Researcher: The target is a BRCT domain-containing protein from Vagococcus.

Target sequence: MNIKNETVVFTGTLITMSRKQAQALVFSLGGKIQKNISKSTTILVVGNLQGDLFTEKVSSKKIETAIKINDKQESIKMIDEKTFFSLIKDNLYLLHSNL

Starting nanobody binder: QVQLVESGGGLVQAGGSLRLSCAASGRTSRIKYVGWFRQAPGKEREFVAAINWSDGSTYYADSVKGRFTISRDNAKNTVYLQMNSLKPEDTAVYYCAATLIEIRSPSDSGYYLYWGQGTQVTVSS

The two are predicted to dock like this:
């Protein structure tokens, strides 16, 4: 997956870095950042969610919106923070390999 | 969007075996992982096993490795948990759960979006 073709939204709290730092990584690799989910979104990165301890339900409105968009066009990949870091690592290797 | 129904729980003697089933229905093509979790009275819910829906890769809690096997029948949209060499400490309500999120740590229950109602497993000594 090449980040330069992706439009990325974040939800929840990342454990390893700030949202601003994560967004800077995406931008530096040529990707696009959005604050909110849209039909042009291709990746939703799901960090730690503040859920209800009694139900453990996922409460992010961004996840719900992504599911609804995917019902029609199947265009948004939802990934966890660890998968996001693997994507960054792979794109850095791609850039290095093309030198 | 995804419904999960567990079955196969019951009472069994220590050392015995049970097979749990989780039947998935609805929009199952988008599932990324199905996992089994369990909760004993007075304890927190804990991870048991998970299977990647597309490539069949499996993941197990250390406490069940070598005794439990998770598998999938793609034709039936059903996930199984074969539980062998059962111990009294395995007594719990077992829940099937599914996620649409591509995850690298399938043991985190917070990423699972759909949950079954649970099936009781009781292991007597």
């Amino acid at each position: 997956m090449n980040i330069k073709n992706e439009t990325v939204v974040f939800t929840g709290t990342l454990i390893t870095m700030s949202r601003k730092q994560a967004q800077a990584l995406v931008f530096s690799l040529g990707g696009k950042i959005q604050k909110n989910i849209s039909k042009s979104t291709t990746i939703l990165v799901v960090g730690n969610l503040q859920g209800d301890l009694f139900t453990e339900k996922v409460s992010s409105k961004k996840i719900e919106t992504a599911i609804k968009i995917n019902d029609k066009q199947e265009s948004i990949k939802m990934i966890d923070e660890k998968t996001f870091f693997s994507l960054i690592k792979d794109n850095l290797y791609l850039l290095h390999s093309n030198l | 969007q995804v419904q999960l129904v567990e079955s196969g729980g019951g009472l069994v003697q220590a050392g015995g075996s049970l097979r749990l089933s989780c039947a998935a229905s609805g929009r199952t093509s988008r599932i990324k992982y199905v996992g089994w979790f369990r909760q004993a009275p007075g304890k927190e819910r804990e991870f048991v096993a998970a299977i990647n829906w597309s490539d069949g890769s499996t993941y197990y809690a250390d406490s069940v490795k070598g005794r439990f096997t998770i598998s999938r029948d793609n034709a039936k949209n059903t996930v199984y948990l074969q539980m062998n060499s059962l111990k009294p400490e395995d007594t719990a309500v077992y829940y099937c759960a599914a996620t649409l999120i591509e995850i690298r740590s399938p043991s985190d229950s917070g990423y699972y979006l759909y949950w079954g109602q649970g099936t009781q497993v009781t292991v007597s000594s």

All structures and binding outcomes here are computed predictions, with no experimental measurements behind them.

Would the binder bind better or worse after S29I and L100F?

Modeller: Neither, it is predicted to be similar, so the starting design remains the parent, our best so far. Binder position 29, in CDR1, makes no lasting contact as serine or isoleucine. In CDR3, Phe100 rests against target Ile67 and Met78 as Leu100 does, suggesting that this patch accepts either hydrophobic side chain.

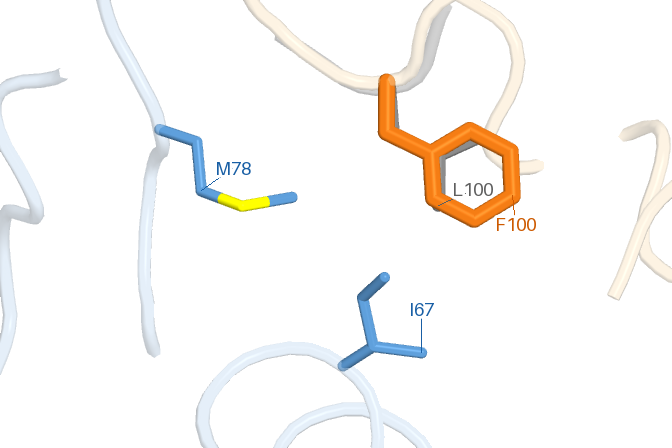
L100F beside target Ile67 and Met78, with the old side chain gray, the new one orange and target residues blue. Here and below, any dashes link polar atoms that lie close in one sampled model; the discussion ignores those that don't recur across predictions.

Researcher: Compare the candidate carrying I101Y and R104L with the parent: which binds more tightly?

Modeller: The parent, by a wide predicted margin. Its Ile101 nestles against target Val46, Met78 and Ile79, while its Arg104 lies along target Lys82 and Thr83 and hydrogen-bonds to Ser86. The candidate cannot be placed reliably. Tyrosine may be too bulky for the hydrophobic site, though either edit could be responsible.

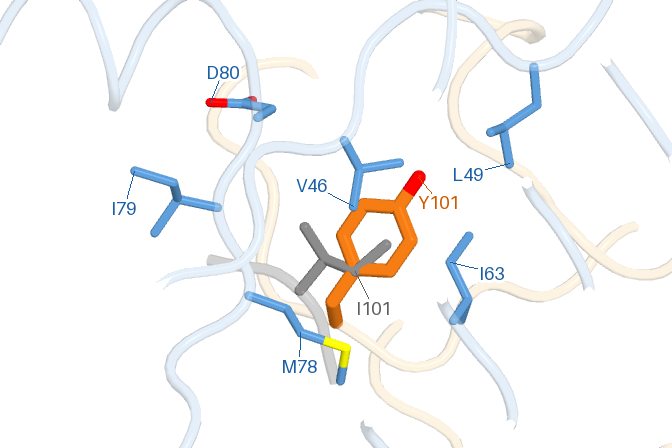
I101Y with target Val46, Met78, Ile79 and nearby residues.

Researcher: How do R30H and S109N alter the way the binder recognises the target?

Modeller: Predicted recognition worsens. Binder Arg30 forms salt bridges with target Asp71 and Glu74, whereas histidine hydrogen-bonds to Asp71 and leans on Ile67. Binder position 109 goes from no stable contact to grazing target Gln50, and binder Leu100 loses target Met78. With several contacts shifting, the cause is uncertain.

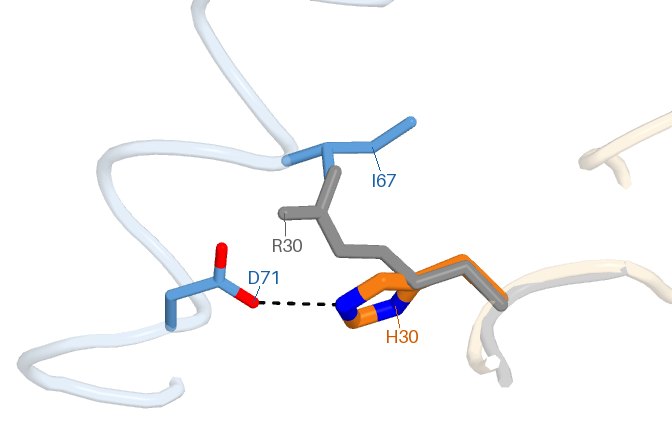
R30H near target Ile67 and Asp71, with the old binder laid onto the new pose.

Researcher: Quick question: does Y111N make the binder bind better?

Modeller: No, it is predicted to bind far worse. Binder Tyr111 lies against target Val46 and Asp80 and hydrogen-bonds to the Val46 backbone. With asparagine, no dependable binding arrangement emerges. The short amide probably cannot replace the ring's surface and reach.

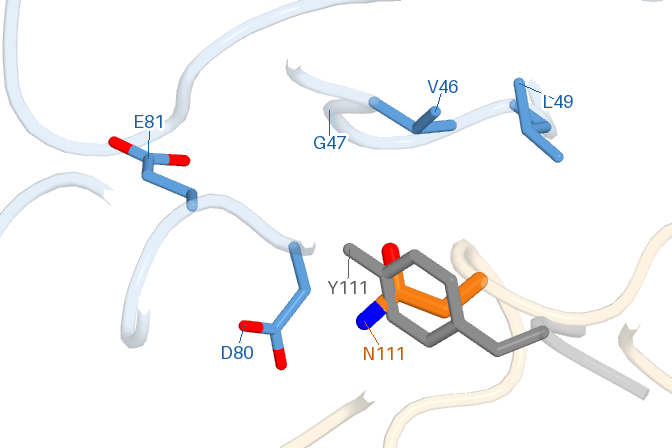
Y111N with target Val46, Gly47, Leu49, Asp80 and Glu81.

Researcher: Would binding be better or worse after G110Q?

Modeller: Better, according to the prediction, and this candidate becomes the parent. Binder Gly110 has no persistent contact, but glutamine meets target Asn48 and Gln50 and hydrogen-bonds to the backbones of Leu49 and Gln50. Its long, polar side chain seems suited to this loop. Next door, binder Tyr111 moves its hydrogen bond from target Val46 to Gly47.

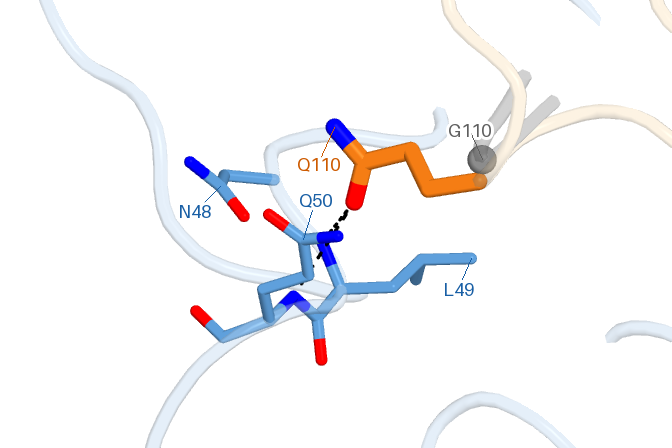
G110Q beside target Asn48, Leu49 and Gln50.

Researcher: Which binds more tightly, this parent or the candidate with R30S and R104G?

Modeller: The candidate is predicted to, so both edits carry forward. Binder Ser30 gives up arginine's contacts with target Ile67 and Asp71. Binder Gly104 keeps its backbone hydrogen bond to target Asp80 but sheds Lys82, Thr83 and Ser86, while binder Tyr111 gains target Leu49. These changes, mostly losses, do not readily explain the gain, and neither edit can be credited alone.

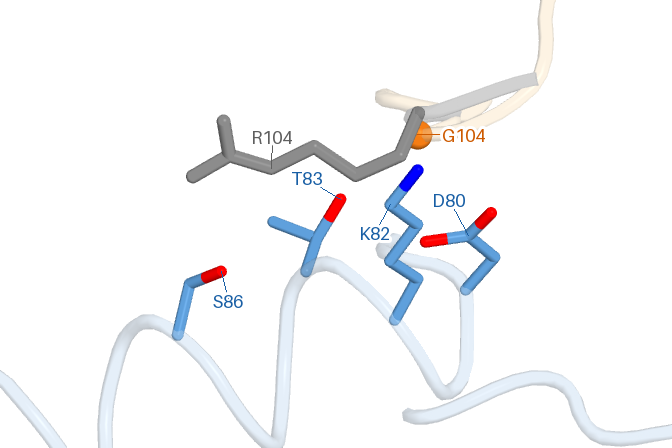
R104G with target Asp80, Lys82, Thr83 and Ser86.

Researcher: How does G104I alter recognition?

Modeller: Modelled recognition worsens, so glycine stays. Binder Ile104 retains the backbone bond to target Asp80 and adds contact with Lys82, but binder Tyr111 loses its packing against Asp80. A branched hydrophobic side chain may fit poorly beside these charged residues, even though it touches more of the target.

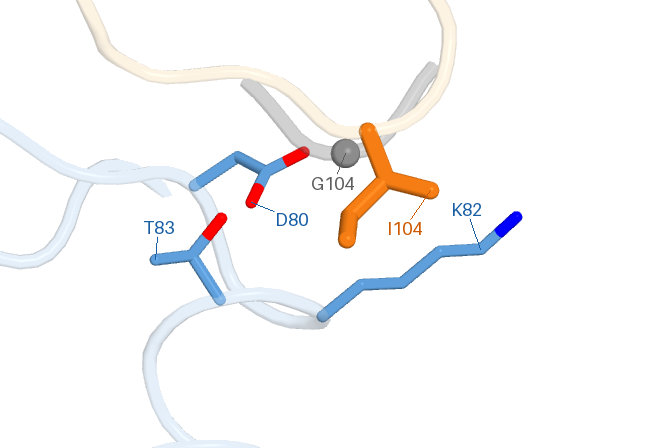
G104I beside target Asp80, Lys82 and Thr83.

Researcher: Do S105N and Q110L make the binder bind better?

Modeller: No, predicted binding is far worse. Binder position 105 only skims the target with either side chain. Binder Leu110 still meets target Gln50, but cannot make glutamine's hydrogen bonds to the Leu49 and Gln50 backbones. That is a plausible cause, although the paired edits leave it unproven.

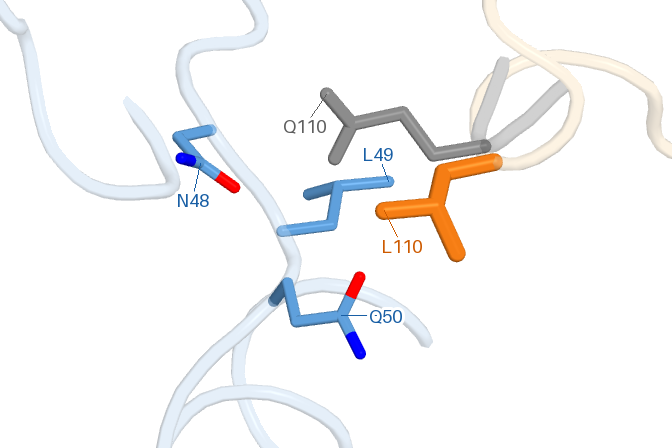
Q110L with target Asn48, Leu49 and Gln50.

Researcher: Would the binder do better or worse with L100F and Y111N together?

Modeller: Worse, the prediction says. Binder Phe100 preserves leucine's contacts with target Ile67 and Met78. Binder Asn111 merely brushes target Val46 and Asp80, losing tyrosine's broad packing and its bond to the Gly47 backbone. Since Y111N alone hurts an earlier parent, it is the likelier cause.

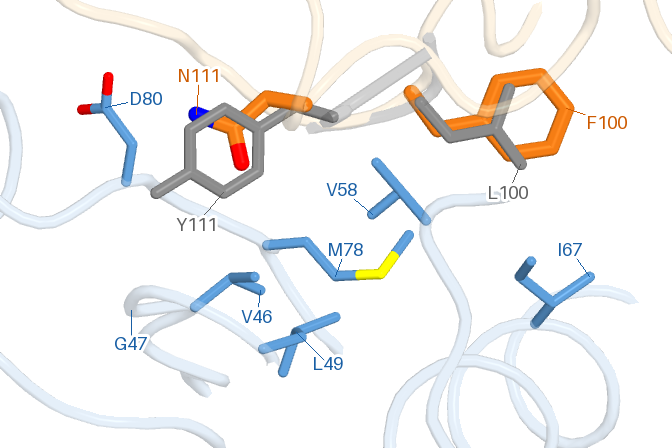
Y111N and L100F with target residues including Val46, Gly47, Ile67, Met78 and Asp80.

Researcher: Compare the S29T candidate with the parent: which binds more tightly?

Modeller: Neither; their predicted binding looks equivalent, and the parent stays. Binder Ser29 only grazes target Glu74, and threonine has no settled contact. Binder Gln1 gains a hydrogen bond to target Asp71 without evident benefit. Position 29 seems too peripheral for an extra methyl group to matter.

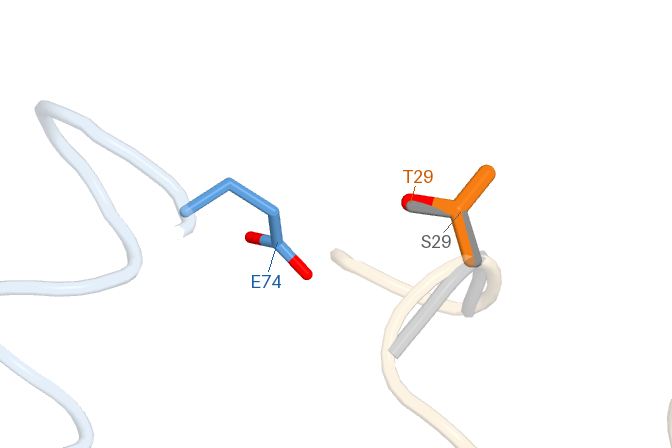
S29T with target Glu74.

Researcher: How do R27Q and S105K change recognition?

Modeller: It worsens sharply in the prediction. Binder Arg27 holds target Asp71 through a salt bridge, packing and a hydrogen bond to its backbone; neutral glutamine keeps none of these. Binder Lys105 loses serine's faint contacts with target Asp80 and Lys82. Losing the CDR1 attachment may be costly, but the lysine could contribute too.

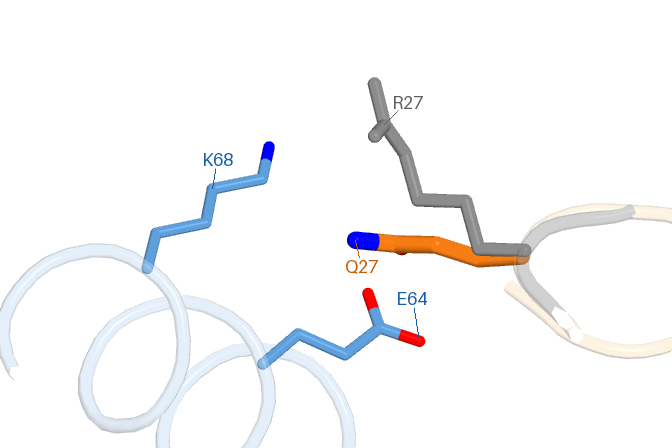
R27Q with target Glu64 and Lys68, the old binder laid onto the new pose.

Researcher: Do Q110I and L113N improve binding?

Modeller: No, computed binding falls a long way. Binder Ile110 lacks glutamine's hydrogen bonds and scarcely reaches target Asn48 and Leu49. Binder Leu113 lightly touches target Ile63 and Ile67, while asparagine brushes only Ile63. Both edits may be mismatches, putting a nonpolar group by backbone polar groups and an amide by a hydrophobic helix face.

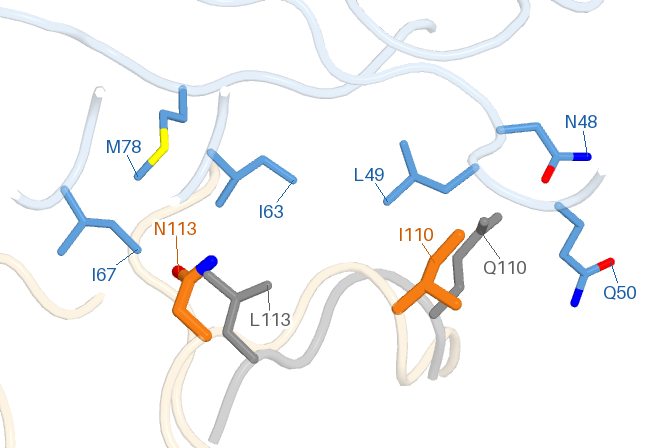
Q110I and L113N with target Asn48, Leu49, Gln50, Ile63, Ile67 and Met78.

Researcher: Would binding be better or worse after I101R?

Modeller: Far worse, by prediction, and no trustworthy pose emerges. Binder Ile101 sits against target Val46, Met78 and Ile79, all hydrophobic. Arginine would bring a long, charged side chain there, probably giving up water with little compensation. This single edit ties the loss to position 101.

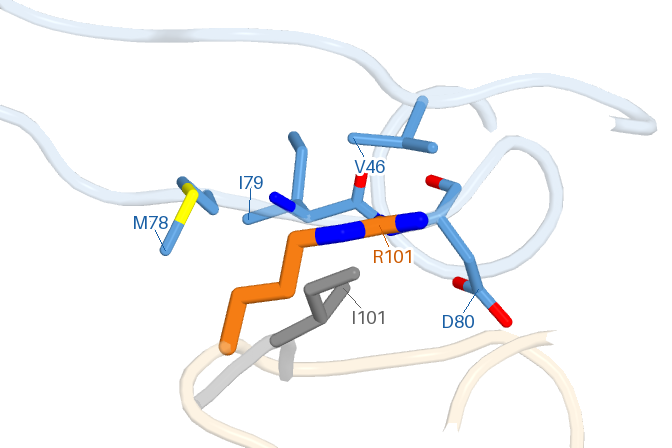
I101R with target Val46, Met78, Ile79 and Asp80, the candidate laid onto the parent's pose.

Researcher: Between the Q110S candidate and the parent, which binds more tightly?

Modeller: The parent is expected to. Binder Ser110 touches target Gln50 but loses glutamine's bonds to the loop backbone, and binder Tyr111 loses target Leu49, as it does in the Leu110 and Ile110 candidates. Polarity alone appears insufficient: the side chain probably needs glutamine's length too.

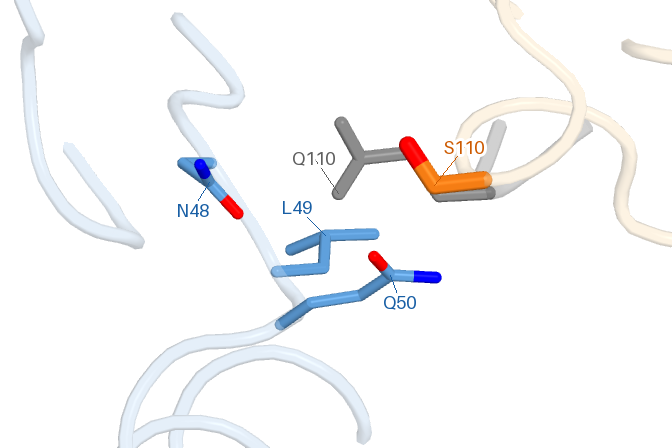
Q110S beside target Asn48, Leu49 and Gln50.

Researcher: How do S29Y and E102R affect recognition?

Modeller: Predicted recognition becomes much worse, and the candidate's placement is uncertain. Binder Ser29 is marginal in the parent, but Glu102 pairs its backbone with those of target Met78 and Asp80 and also bonds to Thr83. Arginine could in principle keep backbone bonds, so the contacts leave this unexplained. Either the charge reversal or the bulky tyrosine might interfere.

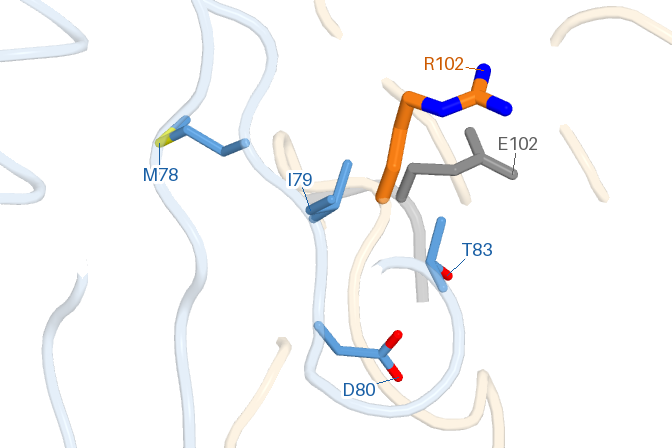
E102R with target Met78, Ile79, Asp80 and Thr83, the candidate laid onto the parent's pose.

Researcher: Do R27N and Y111S make it bind better?

Modeller: No, it is predicted to bind much less well. Binder Asn27 hydrogen-bonds to target Asp71 but lacks arginine's salt bridge and packing. Binder Ser111 just brushes target Asp80, abandoning tyrosine's contacts with Val46, Gly47 and Leu49, and binder Gln110 loses its bond to Leu49. Shortening both side chains seems to loosen two separate attachments.

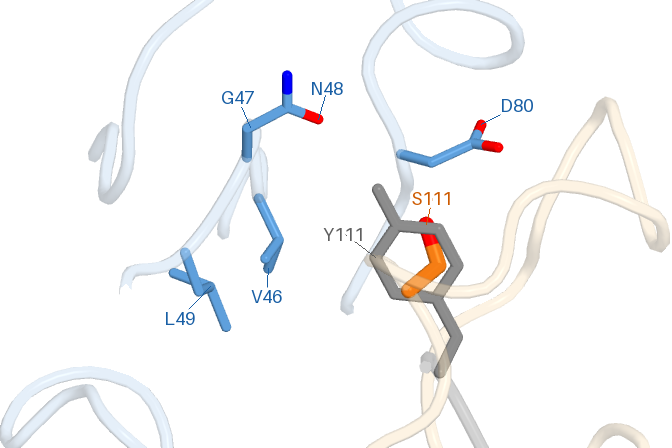
Y111S with target Val46, Gly47, Asn48, Leu49 and Asp80.

Researcher: Would binding be better or worse after I103L and G104S?

Modeller: Better, in the prediction, and both edits are kept. Binder Leu103 rests on target Asp80 as isoleucine does. Binder Ser104 keeps the backbone bond to Asp80, adds a side-chain hydrogen bond to it and touches target Lys82. A small hydroxyl plausibly suits this charged spot, though the edits are not separated. Elsewhere, binder Leu113 settles against target Ile63, while binder Glu102 loses target Thr83 and binder Tyr111 loses Asp80.

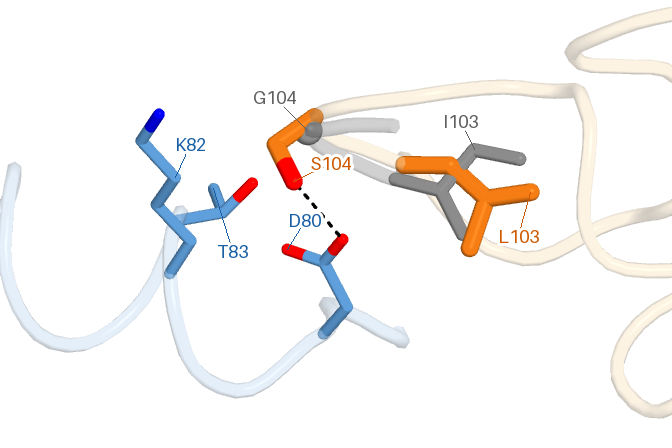
G104S and I103L beside target Asp80, Lys82 and Thr83.

Researcher: Which design is best overall?

Modeller: That last candidate, which differs from the start by R30S, I103L, R104S and G110Q. It is predicted to bind far better than the starting design, and its interface is modelled with confidence.

Final sequence: QVQLVESGGGLVQAGGSLRLSCAASGRTSSIKYVGWFRQAPGKEREFVAAINWSDGSTYYADSVKGRFTISRDNAKNTVYLQMNSLKPEDTAVYYCAATLIELSSPSDSQYYLYWGQGTQVTVSS

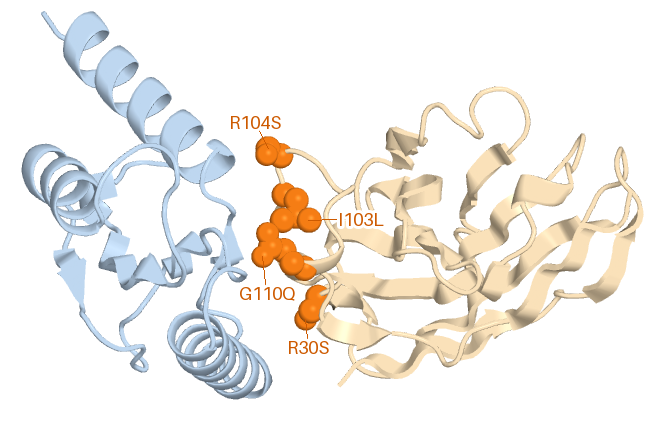
The final complex, with the target pale blue, the binder pale orange and side chains that differ from the start as orange spheres.

Researcher: What does this target want from a binder?

Modeller: The predictions favour an interface carried by CDR3. Its hydrophobic centre is binder Ile101 on target Val46, Met78 and Ile79, flanked by leucine, or apparently phenylalanine, at binder position 100 and by binder Leu113 on target Ile63. Binder Glu102 pairs backbones with target Met78 and Asp80, while binder Leu103 and a small, polar Ser104 also engage Asp80. The target stretch from Val46 to Gln50 favours a long amide at binder position 110 and tyrosine at 111. In CDR1, binder Arg27 supplies a positive partner for target Asp71, whereas binder Arg30 appears dispensable.

The predictions disfavour charge, and possibly bulk, at binder position 101, a branched hydrophobe at 104, short or nonpolar side chains at 110, and small polar ones at 111. Replacing binder Arg27 or reversing the charge at 102 also looks risky, though that rests on paired edits.